Swapping side chains on a minibinder for a bacterial DUF5655 domain-containing protein

Target sequence: MFTVDSLIAGKDPVVQRIYDRLIDVLAGLGPIGQDAKKTSIHLTAGEGGTAFAGVHPRRAGILLNVRTSAPIESPRVRKLEQVSRSRFHNEILLNAPEEVDAELAGWLGEAYGLSKPAD

Starting binder: MRLRGFFERLLRRVREFSRRRGLSIDDAMSDIYLFFLDLDGDEPYIEVEGERLTMEDLRELARFLRNN

In silico complex, binder last:
């Protein structure tokens, strides 16, 4: 059994601050599922939605993986992986809560929309 | 270095996952990729019919799907 708290426990306090800011920003998009896995948290577009982002806590930051239908064209993307014809994973490192800004919120909003259940 | 039938079995498993979850194949691949990123250890893998599926195997399947 894994929880968001257990994945952040023992990390630098900034990790919780980044995560809290991330959830606050996303709250405006609609229902969000926070599915705690073994080493990461998968953010889903409500119950029944697919993951639109993967949150990977690090000692003093969060490695965020954003699912999109086209590459995010930004130097903030440190790694891009095309996992199928129309799905890309964009890796972005967050070191401070202020980095969860309007630009990132925009990308996450598009990812959220992509991952909503059909119904 | 994989046997020819390995990819067919892997693709079948991804299609089964897609069907069970009500996902497009694209979304299924994306969810599996995130599952791999969650795995612990230096050389993460999952077992598929007695063989180890690695991240590189998943990337190779992704390249196949991208081109077909």
């Amino acid at each position: 059994m894994f929880t968001v708290d257990s994945l952040i426990a023992g990390k630098d306090p900034v990790v919780q601050r980044i995560y809290d800011r991330l959830i606050d920003v996303l709250a405006g998009l609609g229902p969000i599922g926070q599915d705690a896995k073994k080493t990461s948290i998968h953010l889903t577009a409500g119950e029944g939605g697919t993951a639109f982002a993967g949150v990977h806590p690090r000692r003093a930051g969060i490695l965020l993986n954003v699912r999109t239908s086209a590459p995010i064209e930004s130097p903030r993307v440190r790694k891009l992986e095309q996992v199928s014809r129309s799905r890309f994973h964009n890796e972005i490192l967050l070191n401070a809560p202020e980095e969860v800004d309007a630009e990132l919120a925009g990308w996450l909003g598009e990812a959220y929309g992509l991952s909503k259940p059909a119904d | 270095m994989r046997l020819r039938g390995f990819f067919e079995r892997l693709l079948r498993r991804v299609r089964e996952f897609s069907r069970r979850r009500g996902l497009s194949i694209d979304d299924a691949m994306s969810d599996i990729y995130l599952f791999f990123l969650d795995l612990d250890g230096d050389e993460p893998y999952i077992e598929v019919e007695g063989e180890r599926l690695t991240m590189e195997d998943l990337r190779e399947l992704a390249r196949f799907l991208r081109n077909n």

Every structure and verdict here is a model's computed picture of the interface, and none is a laboratory measurement.

What happens to the starting binder with D31N in helix 2 and L39K in a loop?

Prediction: The mutant is far less likely to bind, by the model. Binder Asp31 forms a salt bridge with target Arg67, whereas neutral Asn only grazes target Thr50. Binder Leu39 just brushes target Thr39, and Lys finds no lasting partner. The lost charge pair is the likelier cause, though the swaps come together. The start remains the running best.

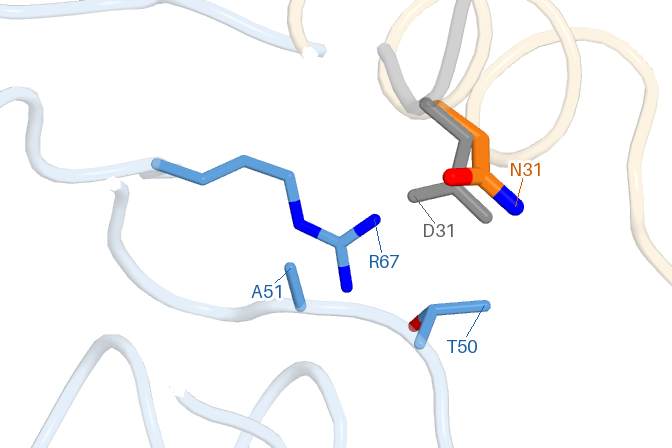
D31N, with the old side chain in gray, the new one in orange, and target Thr50, Ala51 and Arg67 in blue. Only one of the repeated predictions is pictured each time, with dashes for its possible hydrogen bonds; the discussion ignores those that don't recur across predictions.

How does the loop swap L23H fare?

Prediction: It is predicted to be damaging. Leu and His both rest against target Thr50, so the contacts do not explain the drop. The more polar ring may be a poorer match for the threonine's methyl group.

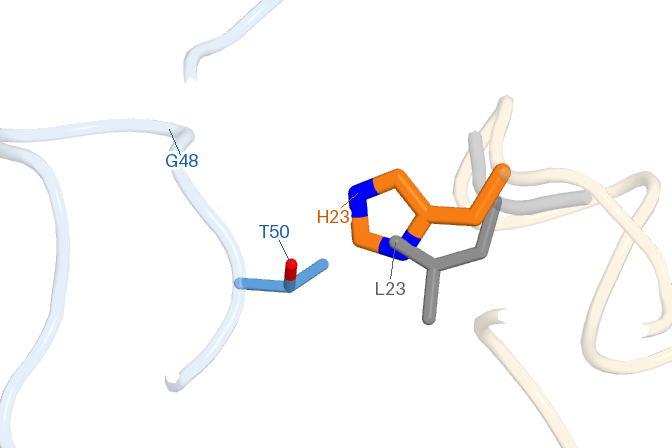
L23H beside target Gly48 and Thr50.

What about S30Q in helix 2 with R66Q in helix 3?

Prediction: Binding becomes much less likely, by the model. Binder Ser30 hydrogen-bonds to target Arg67 and His89, and binder Arg66 lies against target Gln82. The model cannot place the mutant reliably, so what either glutamine does is unknown.

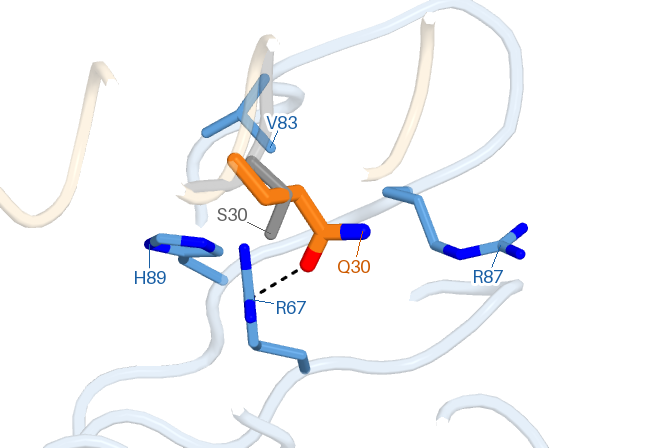
S30Q with target Arg67, Val83, Arg87 and His89.

Suppose the swaps are Y33E and R66G?

Prediction: This pair is predicted to be severely damaging. The ring of binder Tyr33 covers target Glu81, Val83 and His89. Glu would bring a negative charge toward target Glu81, while Gly removes the side chain that meets target Gln82 and tends to weaken helices. Either could contribute, but no dependable arrangement emerges to inspect.

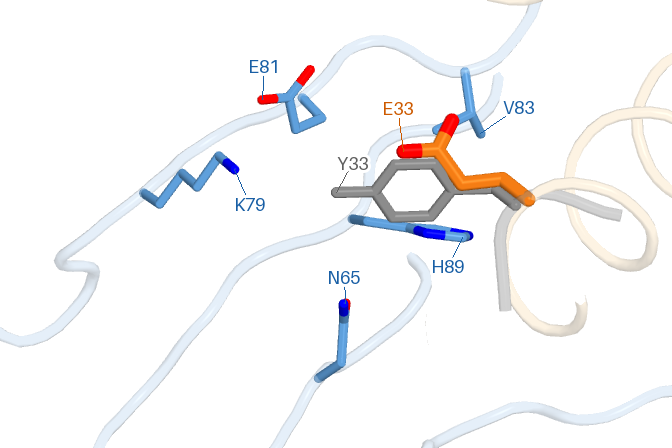
Y33E with target Glu81, Val83 and His89.

How do D26L in helix 2 and R59K in helix 3 affect the binder?

Prediction: The model finds it far less likely to bind. Binder Asp26 hydrogen-bonds to target Ser84 and Ser86, which a leucine side chain cannot do. Lys keeps the charge with which binder Arg59 pairs with target Glu81, making position 26 the stronger suspect, although the mutant's placement is too uncertain to confirm this.

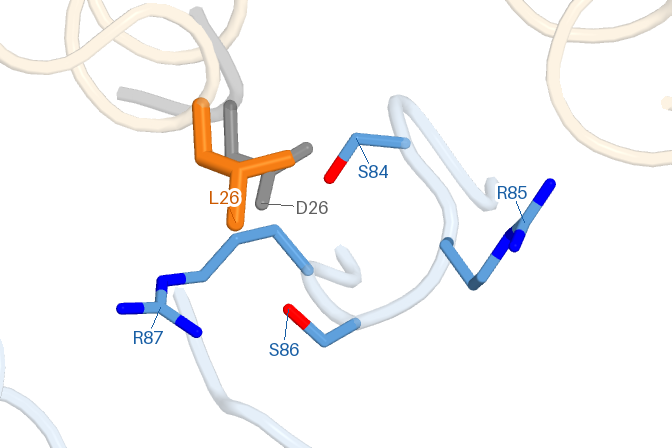
D26L with target Ser84, Arg85, Ser86 and Arg87.

What follows from L37F in helix 2 and L65I in helix 3?

Prediction: Heavy damage is predicted. Binder Leu37 touches target His56, and Phe extends that to target Ser40, Gly54, Leu63 and Asn65. Binder residue 65 only skims target Arg85 either way, while binder Ser30 loses its packing against target His89. The contacts offer no clear cause, and touching more of the target is evidently no guarantee.

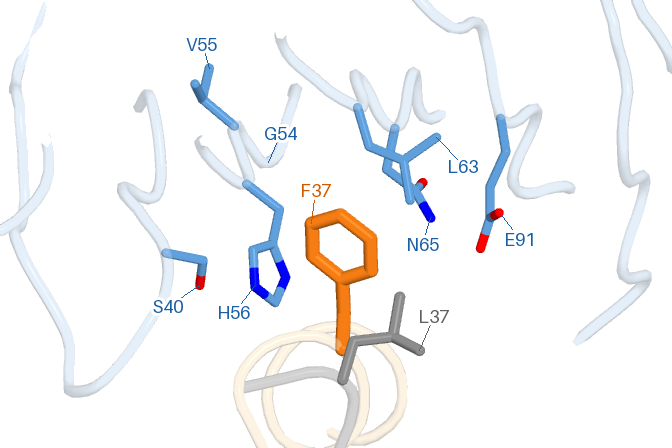
L37F among target Ser40, Gly54, His56, Leu63 and Asn65.

What does D38N, in helix 2, do by itself?

Prediction: The swap is predicted to be highly damaging, and the model no longer settles on a placement. Binder Asp38 hydrogen-bonds to the backbone of target Lys38, Thr39 and Ser40, and to the hydroxyls of the last two. Asn is nearly the same shape, which suggests that this loop needs the charged carboxylate to accept its hydrogen bonds.

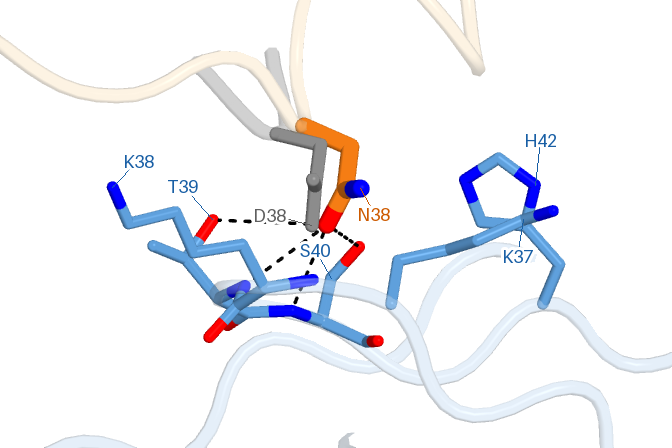
D38N at target Lys37, Lys38, Thr39, Ser40 and His42.

And if D26E is combined with D38Y?

Prediction: The mutant is much less likely to bind, by the model, and sits differently on the target. Binder Glu26 touches target Ser84 without the hydrogen bonds of Asp. Binder Tyr38 gives up the loop's hydrogen bonds and just grazes target Ser40, so losing that anchor may be what shifts the binder.

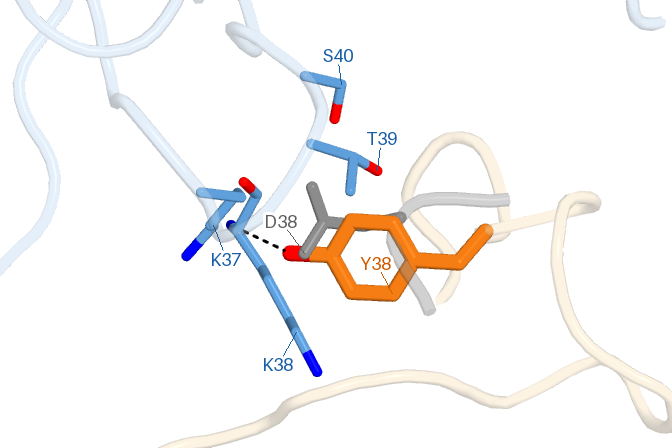
D38Y at target Lys37, Lys38, Thr39 and Ser40.

What comes of L23M with the helix 3 swap A62L?

Prediction: Together they are predicted to be damaging. Met meets target Thr50 as Leu did. Binder Ala62 touches target Val83, and the larger Leu also reaches target Gln82 and Ser84. However, binder Ser30 and Arg59 lose packing against target His89 and Glu81, respectively, so the added bulk may nudge the helices out of place.

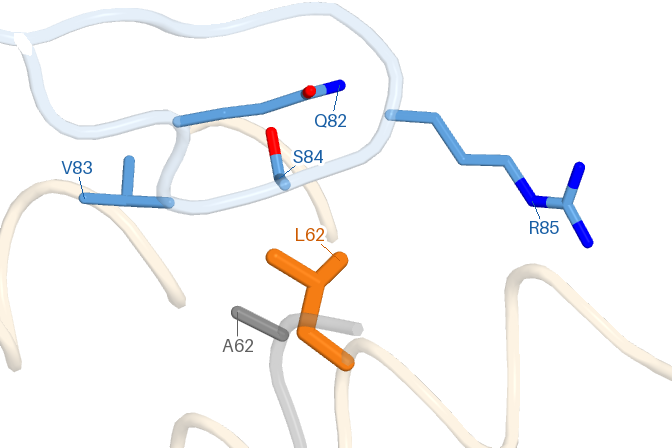
A62L against target Gln82, Val83 and Ser84.

How does the model judge D27E, in helix 2?

Prediction: It rates the mutant less likely to bind. Binder Asp27 forms salt bridges with target Arg67 and Arg87, but Glu keeps only the one to Arg87. The charge is unchanged, so the shorter side chain probably fits better between the arginines.

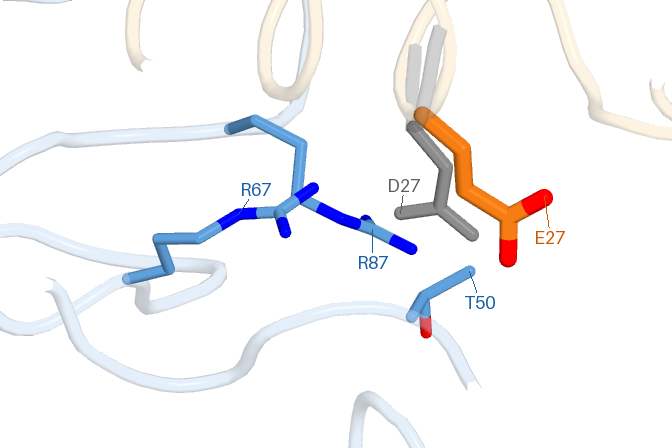
D27E with target Thr50, Arg67 and Arg87.

What if D38Y is paired with A62I?

Prediction: The chance of binding falls steeply, by the model, and no trustworthy complex results. Tyr removes the carboxylate that holds the target's Lys38 to Ser40 loop, while Ile adds a branched side chain where Ala met target Val83. The first change fits the earlier losses at binder position 38, but the second may add harm.

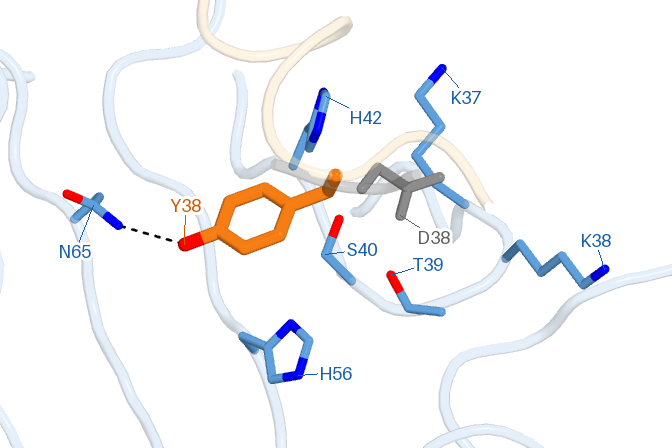
D38Y with target Lys38, Thr39, Ser40, His42 and His56.

Where do Y33V and D38E leave the binder?

Prediction: It is far less likely to bind, by the model. Binder Glu38 keeps the side-chain hydrogen bonds to the target loop and adds one to target His42. Binder Val33 still touches target Val83 and His89 but, unlike Tyr, misses Glu81. The missing ring is a plausible cause, though the longer acid cannot be cleared.

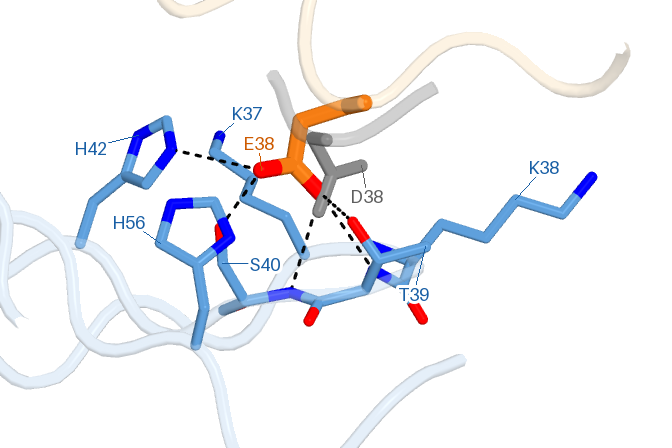
D38E with target Lys38, Thr39, Ser40 and His42.

What does D26E do alone?

Prediction: It is predicted to be tolerated, with little change either way. Like Asp, Glu hydrogen-bonds to target Ser84 and Ser86, and it also bonds to the backbone of target Arg85 and Ser86. This loop seems to accept either acid, which points to D38Y as the main problem in their earlier pairing. The start stays the running best.

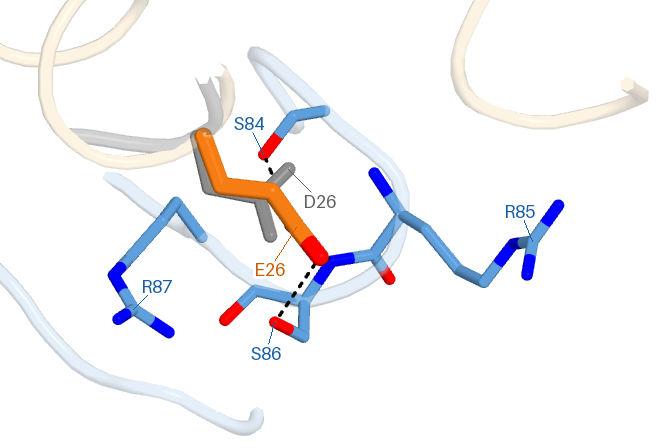
D26E with target Ser84, Arg85, Ser86 and Arg87.

How does M29V, in helix 2, turn out?

Prediction: A large loss in the likelihood of binding is predicted. Binder Met29 lies against target Ser84, whereas Val makes only glancing contact with target Val83 and Ser84. It is probably too short to fill the space.

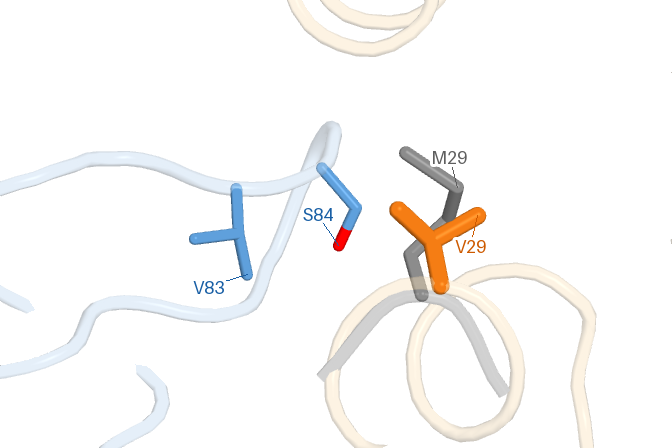
M29V facing target Val83 and Ser84.

What is the effect of S30Y with L37Y?

Prediction: The pair is predicted to be advantageous. Binder Tyr30 gives up the serine's hydrogen bonds but lays its ring against target Arg67, Val83, Arg87 and His89. Binder Tyr37 keeps the leucine's contact with target His56, adds His89 and hydrogen-bonds to Glu91, as Phe could not. Aromatic rings suit the flat faces of arginine and histidine, which may explain the gain, though neither swap can yet take the credit. This mutant becomes the running best.

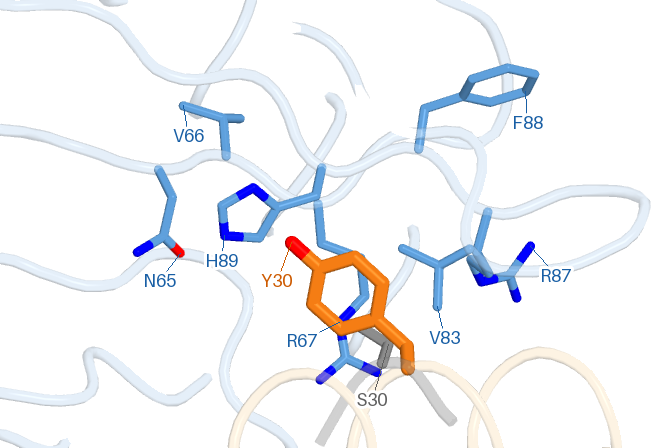
S30Y with target Arg67, Val83, Arg87 and His89.

On this new background, what do Y37R and R66H do?

Prediction: They are predicted to be strongly damaging. Binder Arg37 forms a salt bridge with target Glu91, but loses the ring's contacts with target His56 and His89 and comes near the like charge of target Lys79. Binder His66 only brushes target Gln82, whose backbone Arg had hydrogen-bonded. The new salt bridge apparently cannot offset these changes.

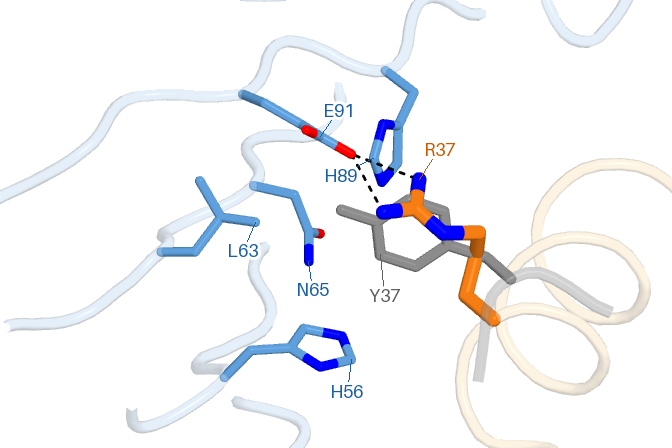
Y37R with target His56, His89 and Glu91.

What happens when M29I is made in the running best?

Prediction: The mutant is more likely to bind, by the model. Ile keeps the methionine's contact with target Ser84 and adds Val83, while binder Tyr30 now reaches target Phe88. One carbon larger than Val, Ile may fill the space that Val left, although Val was tried before the tyrosines. The swap joins S30Y and L37Y in the running best.

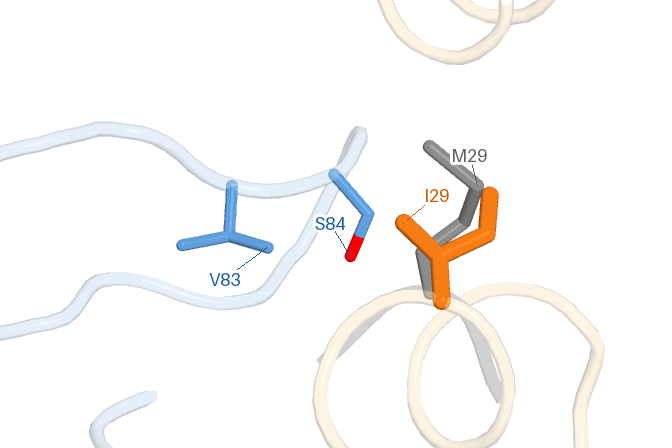
M29I facing target Val83 and Ser84.

What about Y30S, which restores the original residue?

Prediction: Binding is far less likely, by the model. Ser regains its hydrogen bonds to target Arg67 and His89 but loses the ring's contact with target Val83 and Phe88. Binder Ile29 and Tyr37 also lose touch with target Val83 and His89, respectively. This lone swap shows that Tyr30 matters here, probably through its own packing and by steadying its neighbours.

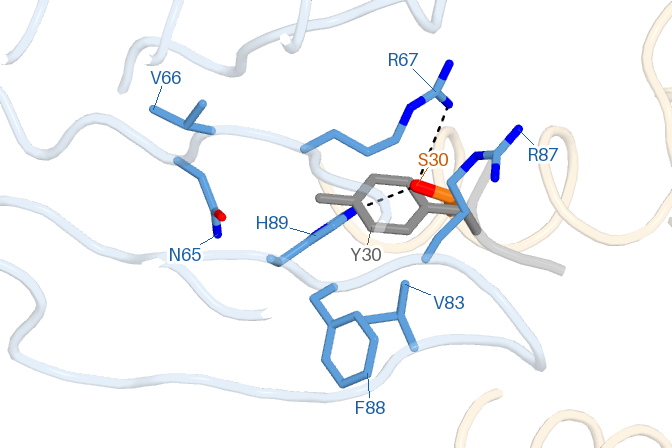
Y30S with target Arg67, Val83, Phe88 and His89.

How does D26T fare alongside the loop swap D40Q?

Prediction: The combination is predicted to be very damaging, and its position on the target is uncertain. Binder Asp26 hydrogen-bonds to both the side chain and backbone of target Ser86, whereas binder Asp40 only grazes target Thr39. Short, neutral Thr is therefore the likelier cause, though each swap removes a negative charge.

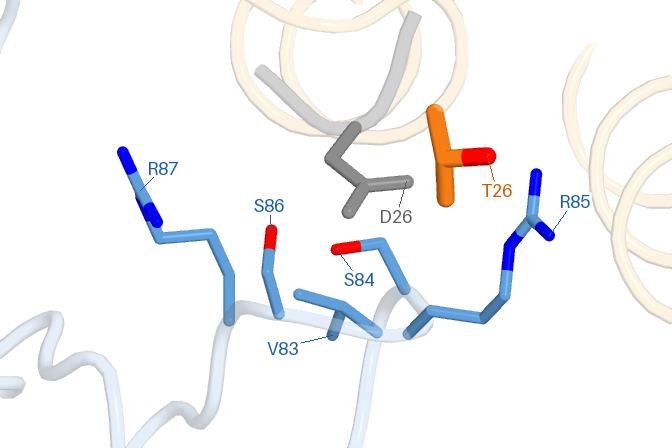
D26T with target Ser84, Arg85, Ser86 and Arg87.

The best design overall carries M29I, S30Y and L37Y, and the model finds it far more likely to bind than the start, with a confidently predicted interface.

Final binder: MRLRGFFERLLRRVREFSRRRGLSIDDAIYDIYLFFYDLDGDEPYIEVEGERLTMEDLRELARFLRNN

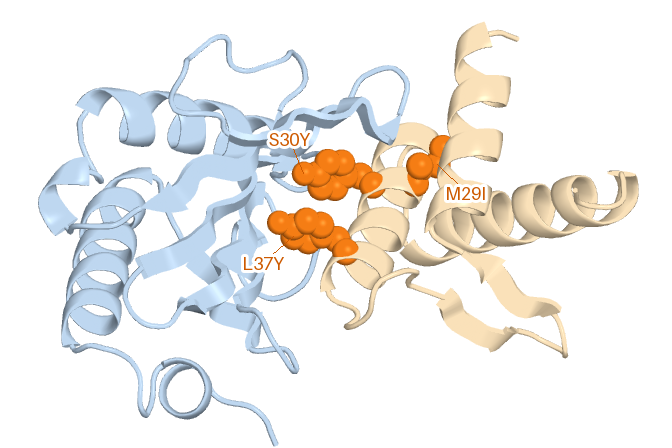
The final complex, with the target in pale blue, the binder in pale orange and the side chains that differ from the start as orange spheres.

The predictions favor a binder whose second helix presents acids on either side of an aromatic core. Binder position 26 takes Asp or Glu for the target loop around Ser86, Asp27 and Asp31 pair with target Arg67, and Asp27 also holds Arg87. Binder Asp38 hydrogen-bonds to target Thr39, Ser40, His42 and His56. Between them, binder tyrosines 30, 33 and 37 surround target His89, with the last two hydrogen-bonding to target Glu81 and Glu91, and binder Ile29 fits against target Val83 and Ser84. Binder Leu23 beside target Thr50, Arg59 at Glu81 and Arg66 near Gln82 complete the interface.

The predictions disfavor neutralizing binder Asp38, lengthening Asp27, putting His at 23, or shrinking positions 29 and 30 to Val and Ser. With less certainty, because those swaps came in pairs, they also argue against removing the acids at binder positions 26 and 31, replacing Tyr33, Tyr37 or Arg66, or enlarging Ala62.